A minibinder against a bacterial PemK/MazF family toxin

The surface this binder covers is a patch of beta strands and a long neighbouring loop on a bacterial PemK/MazF family toxin, from a type II toxin-antitoxin system. It is hydrophobic in the middle and charged around the rim. The binder is a helical protein of 90 residues that approaches mainly with its second and third helices.

Target sequence: MYNQREIVLVPFPYSDLTSVKRRPVVILSNNRFNENRKDLVVAAITSKEFTDEYSVIITNNELEYGILPEPSVIKISKLFTIHKSKVVKKFSILNHSSFEEVTKKLRLLFENG

Starting binder: MKKEKRELREMLDELEAQLDAIVEEAGDEDDLKYKMFEALIDLQGTPAEQRLAREIMEEVRKALPAFRKSRAAFKRRMLRVIEEFRRRVQ

Structure prediction before any mutation:
């Protein structure tokens, strides 16, 4: 079972398709959505180097549980769906206050204007 | 505690056992970091295991210049790191 705010590793193919690399993502979709569907709605996480107004900086201090491999950034605009069977491993859970910032920035991304 | 030390030693043993495959399969530095992290992390891990994983990841990041040089150089550096942590865990 996958829950909102969980941070997981997912596969991402290289452009040459010879190997598959791991990428972290945060689960955005709520638990009602997640419970009865094959897909999750997620946002990409990258190293802290690439920030903008639609990014949320996260460190180990922003986690309810677990650790990050490095100081990181949730890229709010890098939304996508992924099938649950593609999830490699769950490794941390974003705390509620940081997730509220994520949802605030999602609303900003989608608002008119 | 004896159980905690055993679990930390097992974590180090498991990392070492996977190191060859991780180094050979990693496509770039970011992939290497995430594959090393995947081998270390367990959401159900104890606080001590989580701390050790964090410390090892700091050493992984410091070793990235060796990876740029060669996969063998990174592997040698990480074997040294693992042995240093083994001495601390005892």
């Amino acid at each position: 079972m996958y829950n909102q705010r969980e941070i997981v590793l997912v596969p991402f193919p290289y452009s040459d398709l010879t190997s598959v690399k791991r990428r972290p993502v945060v689960i955005l979709s709520n638990n009602r959505f997640n419970e009865n569907r094959k897909d999750l709605v997620v946002a990409a996480i990258t190293s802290k180097e690439f920030t903008d107004e639609y990014s949320v900086i996260i460190t180990n201090n922003e986690l309810e549980y677990g650790i990050l491999p490095e100081p990181s950034v949730i890229k709010i605009s890098k939304l996508f769906t992924i099938h649950k069977s593609k999830v490699v491993k769950k490794f941390s859970i974003l705390n509620h206050s940081s997730f509220e910032e994520v949802t605030k920035k999602l609303r900003l991304l989608f608002e008119n204007g | 505690m004896k159980k905690e030390k055993r679990e930390l030693r097992e974590m180090l043993d498991e990392l070492e056992a996977q190191l060859d495959a991780i180094v050979e399969e990693a496509g770039d530095e970011d992939d290497l970091k995430y594959k090393m992290f995947e081998a270390l992390i367990d959401l159900q891990g104890t606080p001590a295991e989580q701390r050790l994983a964090r410390e090892i990841m700091e050493e992984v990041r410091k070793a990235l210049p060796a990876f740029r040089k060669s996969r063998a150089a990174f592997k040698r550096r990480m074997l040294r790191v693992i042995e240093e942590f083994r001495r601390r865990v005892q």

On the target, the strands supply Leu9, Arg22, Arg23, Pro24, Lys89 and Phe91, and the loop includes Tyr65, Gly66, Ile67, Leu68, Pro69 and Glu70. All structures and binding effects described here come from calculation, not experiment. Each design changes the baseline, the best binder so far, and is compared with it.

We begin with A53G, in the third helix, where the binder's alanine only grazes target Ile67. The change is predicted to strengthen binding and becomes the baseline. Glycine also just grazes Ile67, but the binder shifts: its Ile41 now packs against target Lys89, its Asp42 forms a salt bridge with that lysine, and its Tyr34 moves from Arg22 to Arg23. Removing the methyl group may let the helices settle into a better position.

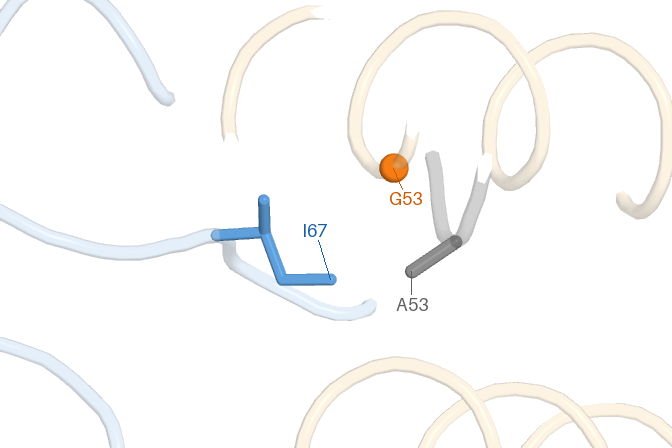
A53G beside target Ile67, with the old side chain in gray, the new one in orange and target residues in blue. Each close-up shows one of several predicted models, with close polar atoms joined by dashes; the description keeps to bonds found in a majority of the models.

D20E/Q50I pairs a first-helix aspartate that has no lasting target contact with a third-helix glutamine that lies against target Tyr65 and Gly66 and hydrogen bonds to the Gly66 backbone. The result is a predicted gain, and both changes are carried forward. Glu20 stays clear of the target, Ile50 keeps the packing without the hydrogen bond, and binder Arg54 gains a hydrogen bond to the backbone of target Asn60. A nonpolar side chain beside the tyrosine ring is the likelier explanation, though neither change is tested alone.

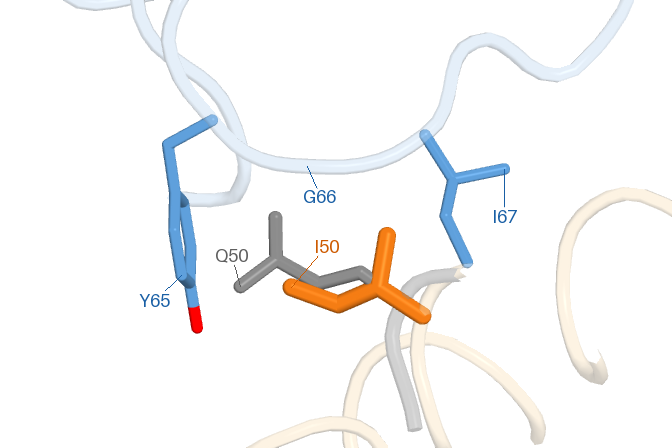
Q50I with target Tyr65, Gly66 and Ile67.

D30S replaces an aspartate in the second helix that forms a salt bridge with target Arg23. Predicted binding is essentially unchanged, so the baseline stands. The serine hardly reaches the arginine, which suggests that this ion pair at the rim contributes little.

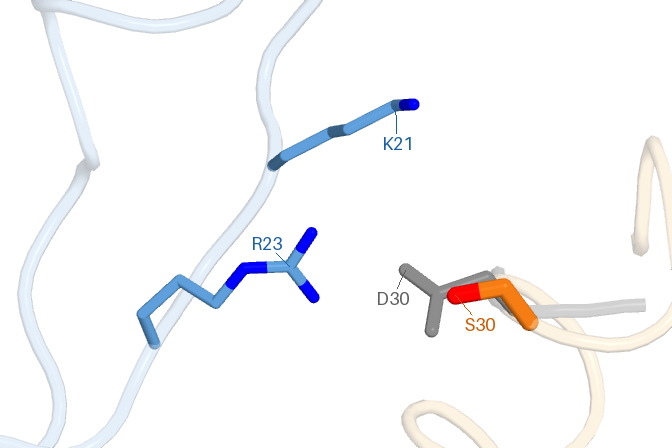
D30S with target Lys21 and Arg23.

In I41W/M57L, the second-helix isoleucine rests on target Lys89 and Phe91, and the third-helix methionine on target Pro69. Together the changes are predicted to weaken binding greatly. No reliable bound arrangement emerges, so there are no new contacts to interpret. Tryptophan may be too bulky here, but the leucine could share the blame.

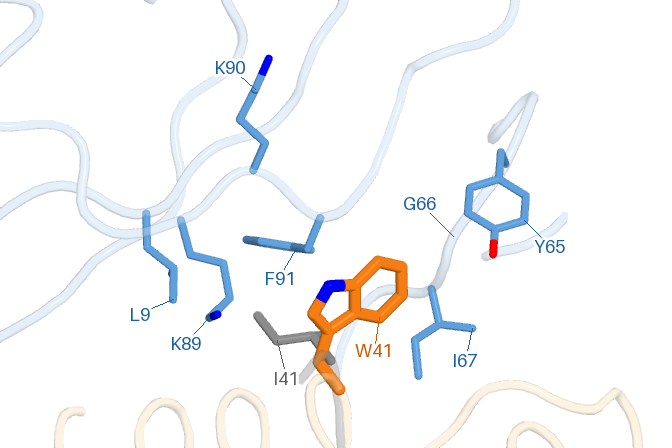
I41W with target Leu9, Tyr65 to Ile67 and Lys89 to Phe91.

G53L returns to the glycine that skims target Ile67. This brings a large predicted loss. Leucine does pack against Ile67, but the binder shifts, losing the salt bridge from its Asp42 to target Lys89 and the contact of its Phe37 with target Leu68. With glycine ahead of both alanine and leucine, a side chain here seems to act as a wedge.

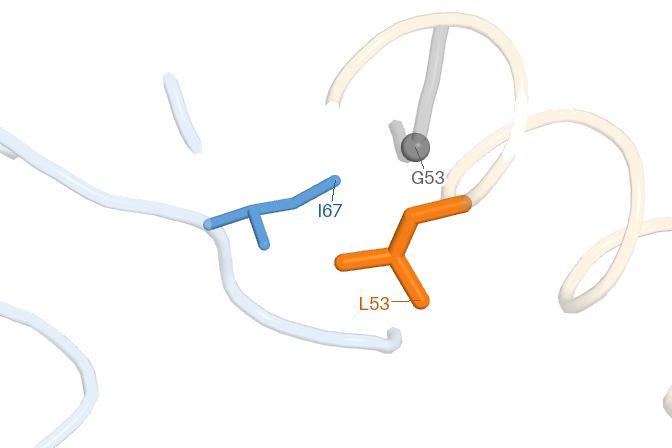
G53L beside target Ile67.

F37V changes a phenylalanine in the second helix that sits among target Ile67, Leu68, Pro69 and Phe91. Binding is predicted to weaken sharply. Valine retains Pro69 and Phe91 but cannot reach the other two, probably leaving this hydrophobic hollow underfilled.

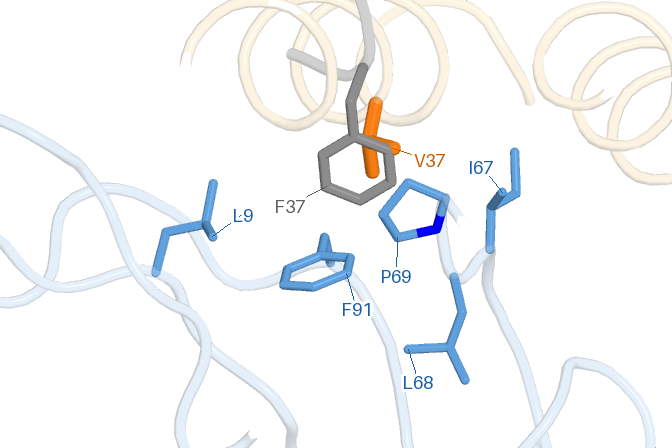
F37V with target Leu9, Ile67, Leu68, Pro69 and Phe91.

I50Y exchanges the isoleucine lying on target Tyr65 and Gly66 for an aromatic residue. The prediction is about level with the baseline, which stays. Tyrosine covers the same two residues, so the site appears to have room for a ring without rewarding it.

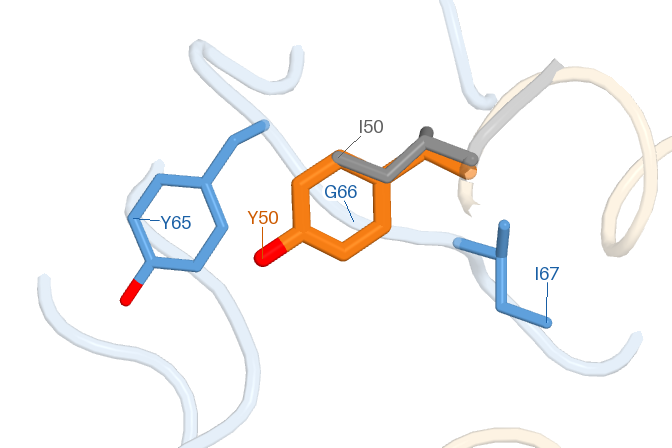
I50Y with target Tyr65, Gly66 and Ile67.

D28Y alters a binder loop aspartate that pairs with target Lys21. It makes no appreciable difference to predicted binding and is not kept. The tyrosine finds no steady partner, so this peripheral salt bridge also looks dispensable.

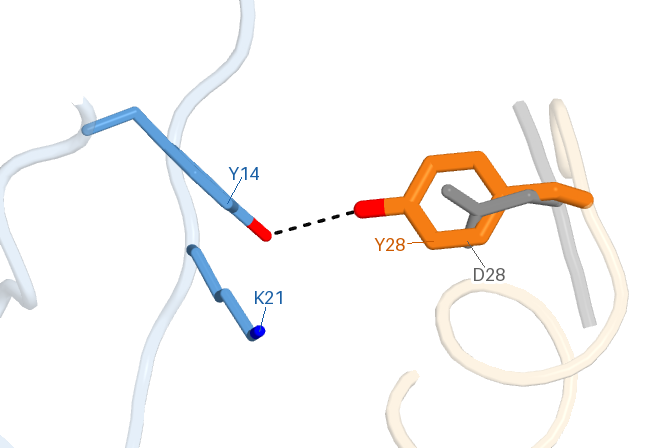
D28Y with target Tyr14 and Lys21.

E38K reverses the charge of a second-helix glutamate that packs against target Leu9 and forms a salt bridge with Arg22. The outcome is a predicted loss. Lysine gives up both contacts and brings a positive charge close to the arginine, so repulsion probably adds to the cost.

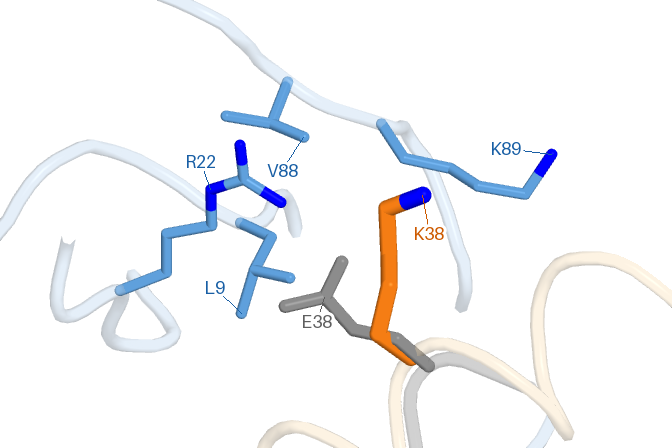
E38K with target Leu9, Arg22, Val88 and Lys89.

Y34W/F37L changes neighbours on one face of the second helix. The tyrosine contacts target Arg23, Pro24 and Pro69, and the phenylalanine occupies the hollow by Ile67 and Phe91. The pair is predicted to weaken binding substantially. The binder shifts, with Trp34 spreading over target Leu9, Pro24, Pro69 and Phe91, while Leu37 keeps only Ile67 and Phe91. As with valine, a smaller residue at 37 may be the trouble, though the two changes cannot be separated.

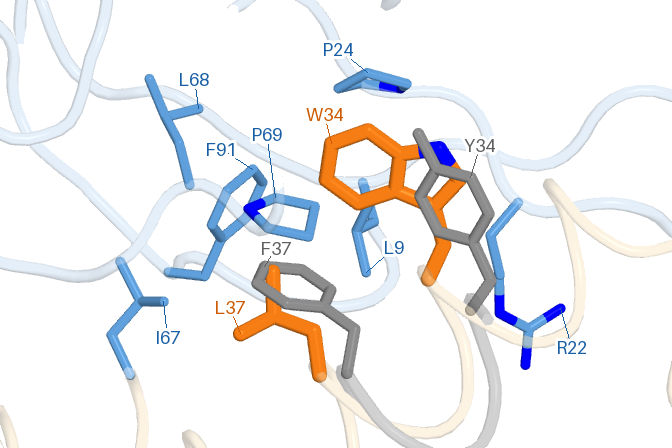
Y34W/F37L with target Leu9, Arg22, Pro24, Ile67 to Pro69 and Phe91.

I41Q puts a polar amide in place of the isoleucine on target Lys89 and Phe91. The predicted loss is large, and the complex cannot be modelled with confidence. Since this change comes alone, it shows that position 41 matters in itself, presumably because isoleucine fits the phenyl ring and the lysine's hydrocarbon stem in both shape and character.

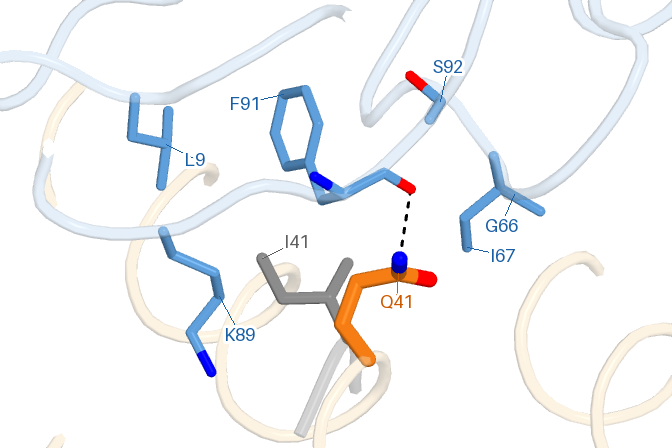
I41Q with target Leu9, Gly66, Ile67, Lys89, Phe91 and Ser92.

I41Y/D42M replaces the same isoleucine together with the adjacent aspartate, the salt-bridge partner of target Lys89. Predicted binding is again far weaker, with no trustworthy placement of the binder. Either the bulkier ring or the missing charge could be responsible.

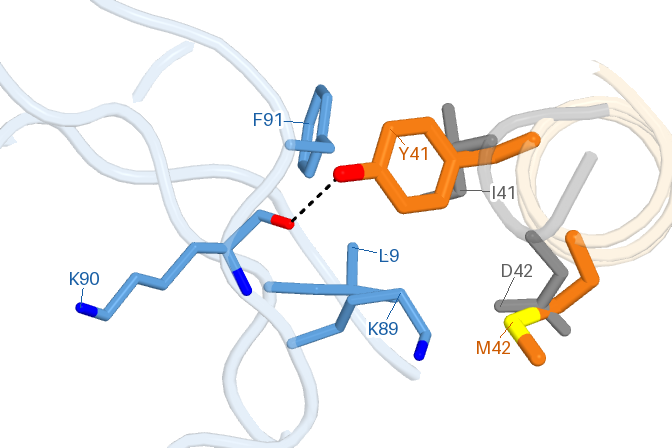
I41Y/D42M with target Leu9, Lys89, Lys90 and Phe91.

I41W/Q44V combines tryptophan at 41 with a change to a binder loop glutamine that touches target Ile67 and hydrogen bonds to the Phe91 backbone. This too is a large predicted loss. Trp41 reaches target Tyr65, Gly66, Ile67, Lys89 and Phe91 and bonds to the Lys90 backbone. However, Val44 cannot make the glutamine's hydrogen bond, and binder Phe37, Ile50 and Arg54 each lose a contact. The ring may gain its contacts by crowding out others, although the valine's share is unknown.

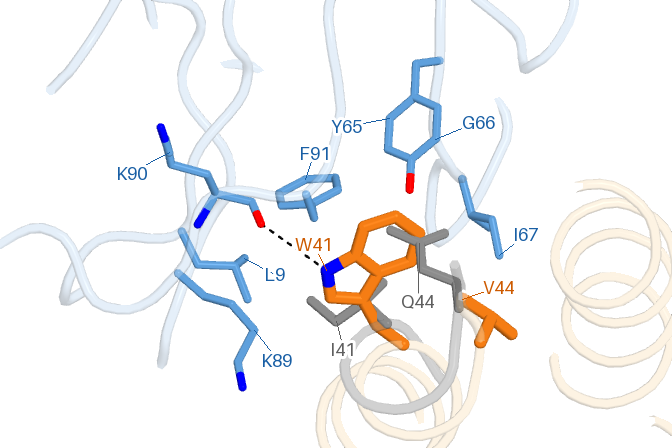
I41W/Q44V with target Leu9, Tyr65 to Ile67 and Lys89 to Phe91.

F37W revisits the phenylalanine that contacts target Ile67, Leu68, Pro69 and Phe91. It is predicted to strengthen binding, and this design becomes the baseline. Tryptophan keeps all four contacts, extends to target Leu9 and Pro24, and hydrogen bonds to the Ile67 backbone. Binder Ile41 also gains a backbone hydrogen bond to target Lys89. The indole seems to fill the hollow more completely while offering an NH that phenylalanine lacks.

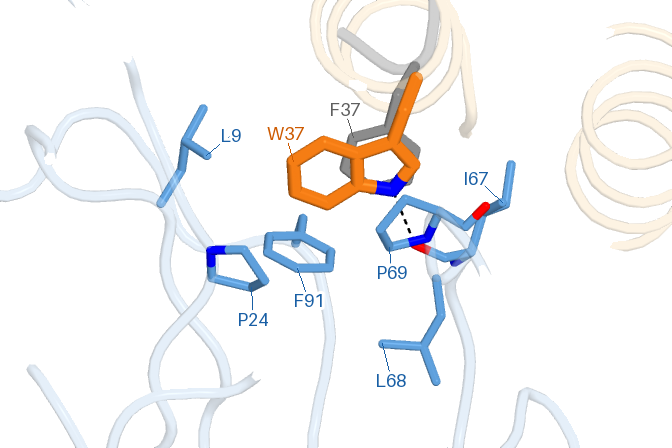
F37W with target Leu9, Pro24, Ile67 to Pro69 and Phe91.

K33A/I50T changes a second-helix lysine that lies against target Glu70 in a salt bridge, along with the isoleucine on Tyr65 and Gly66. Binding is predicted to weaken. Ala33 loses touch with the target and Thr50 keeps only Gly66, although binder Arg61 picks up a salt bridge to Glu70. The lost lysine contact, the uncovered tyrosine or both may account for it.

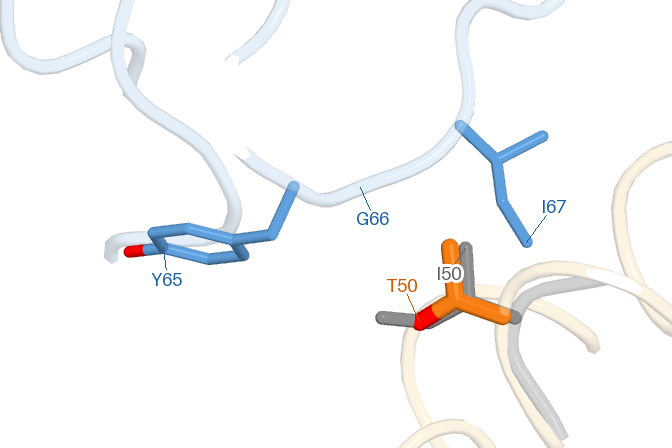
I50T with target Tyr65, Gly66 and Ile67.

R54M replaces a third-helix arginine that packs against target Asn60 and Ile67 and hydrogen bonds to the backbones of Asn60 and Gly66. A large predicted loss follows. Methionine retains only the Ile67 contact. It has much of arginine's reach but no donors for backbone carbonyls, which probably explains the drop.

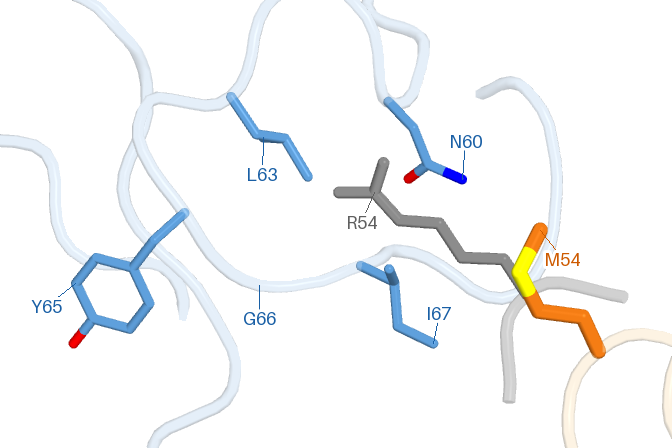
R54M with target Asn60, Leu63, Tyr65, Gly66 and Ile67.

R54L puts a shorter, branched side chain in place of that same backbone-binding arginine. It is predicted to weaken binding severely, and the binder's position becomes uncertain. Leucine cannot donate those hydrogen bonds either, so the same explanation is likely.

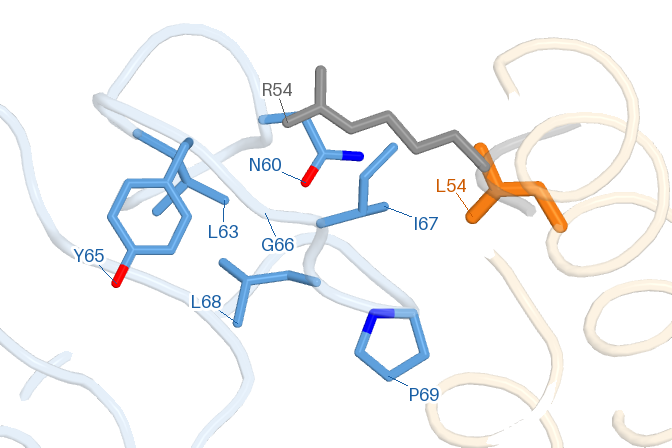
R54L with target Asn60, Leu63 and Tyr65 to Pro69.

The best design overall carries D20E/F37W/Q50I/A53G. It is predicted to bind far more strongly than the starting binder, with a confidently modelled interface.

Final binder: MKKEKRELREMLDELEAQLEAIVEEAGDEDDLKYKMWEALIDLQGTPAEIRLGREIMEEVRKALPAFRKSRAAFKRRMLRVIEEFRRRVQ

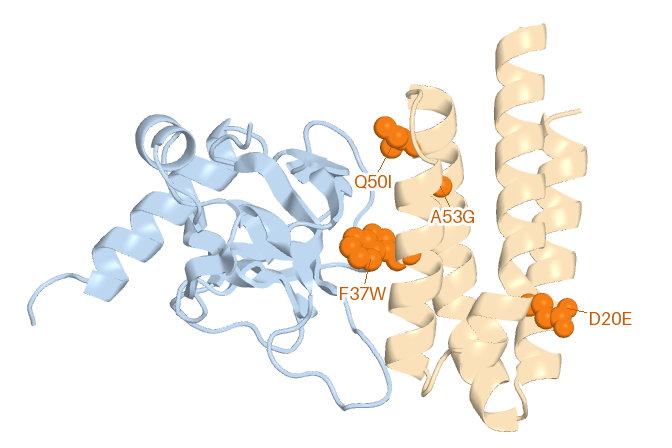
The final complex, with the target in pale blue, the binder in pale orange and side chains that differ from the start as orange spheres.

For this target, the predictions favor a binder anchored at three positions. Position 37 wants a large aromatic, best of all tryptophan, in the hollow lined by target Leu9, Pro24, Ile67 to Pro69 and Phe91. Position 41 wants isoleucine against target Lys89 and Phe91, and position 54 wants arginine to bond with the backbone of target Asn60 and Gly66. Around them, the predictions favor glycine at 53, isoleucine or tyrosine at 50 to cover target Tyr65, and glutamate at 38 facing target Arg22. Binder Lys33, Tyr34, Asp42, Gln44 and Met57 are reasonable to keep, though each is changed only alongside another residue, while the salt bridges from 28 and 30 appear optional. The things to avoid are a smaller side chain at 37, a polar or bulky aromatic one at 41, bulk at 53, a purely hydrophobic residue at 54 and a positive charge at 38.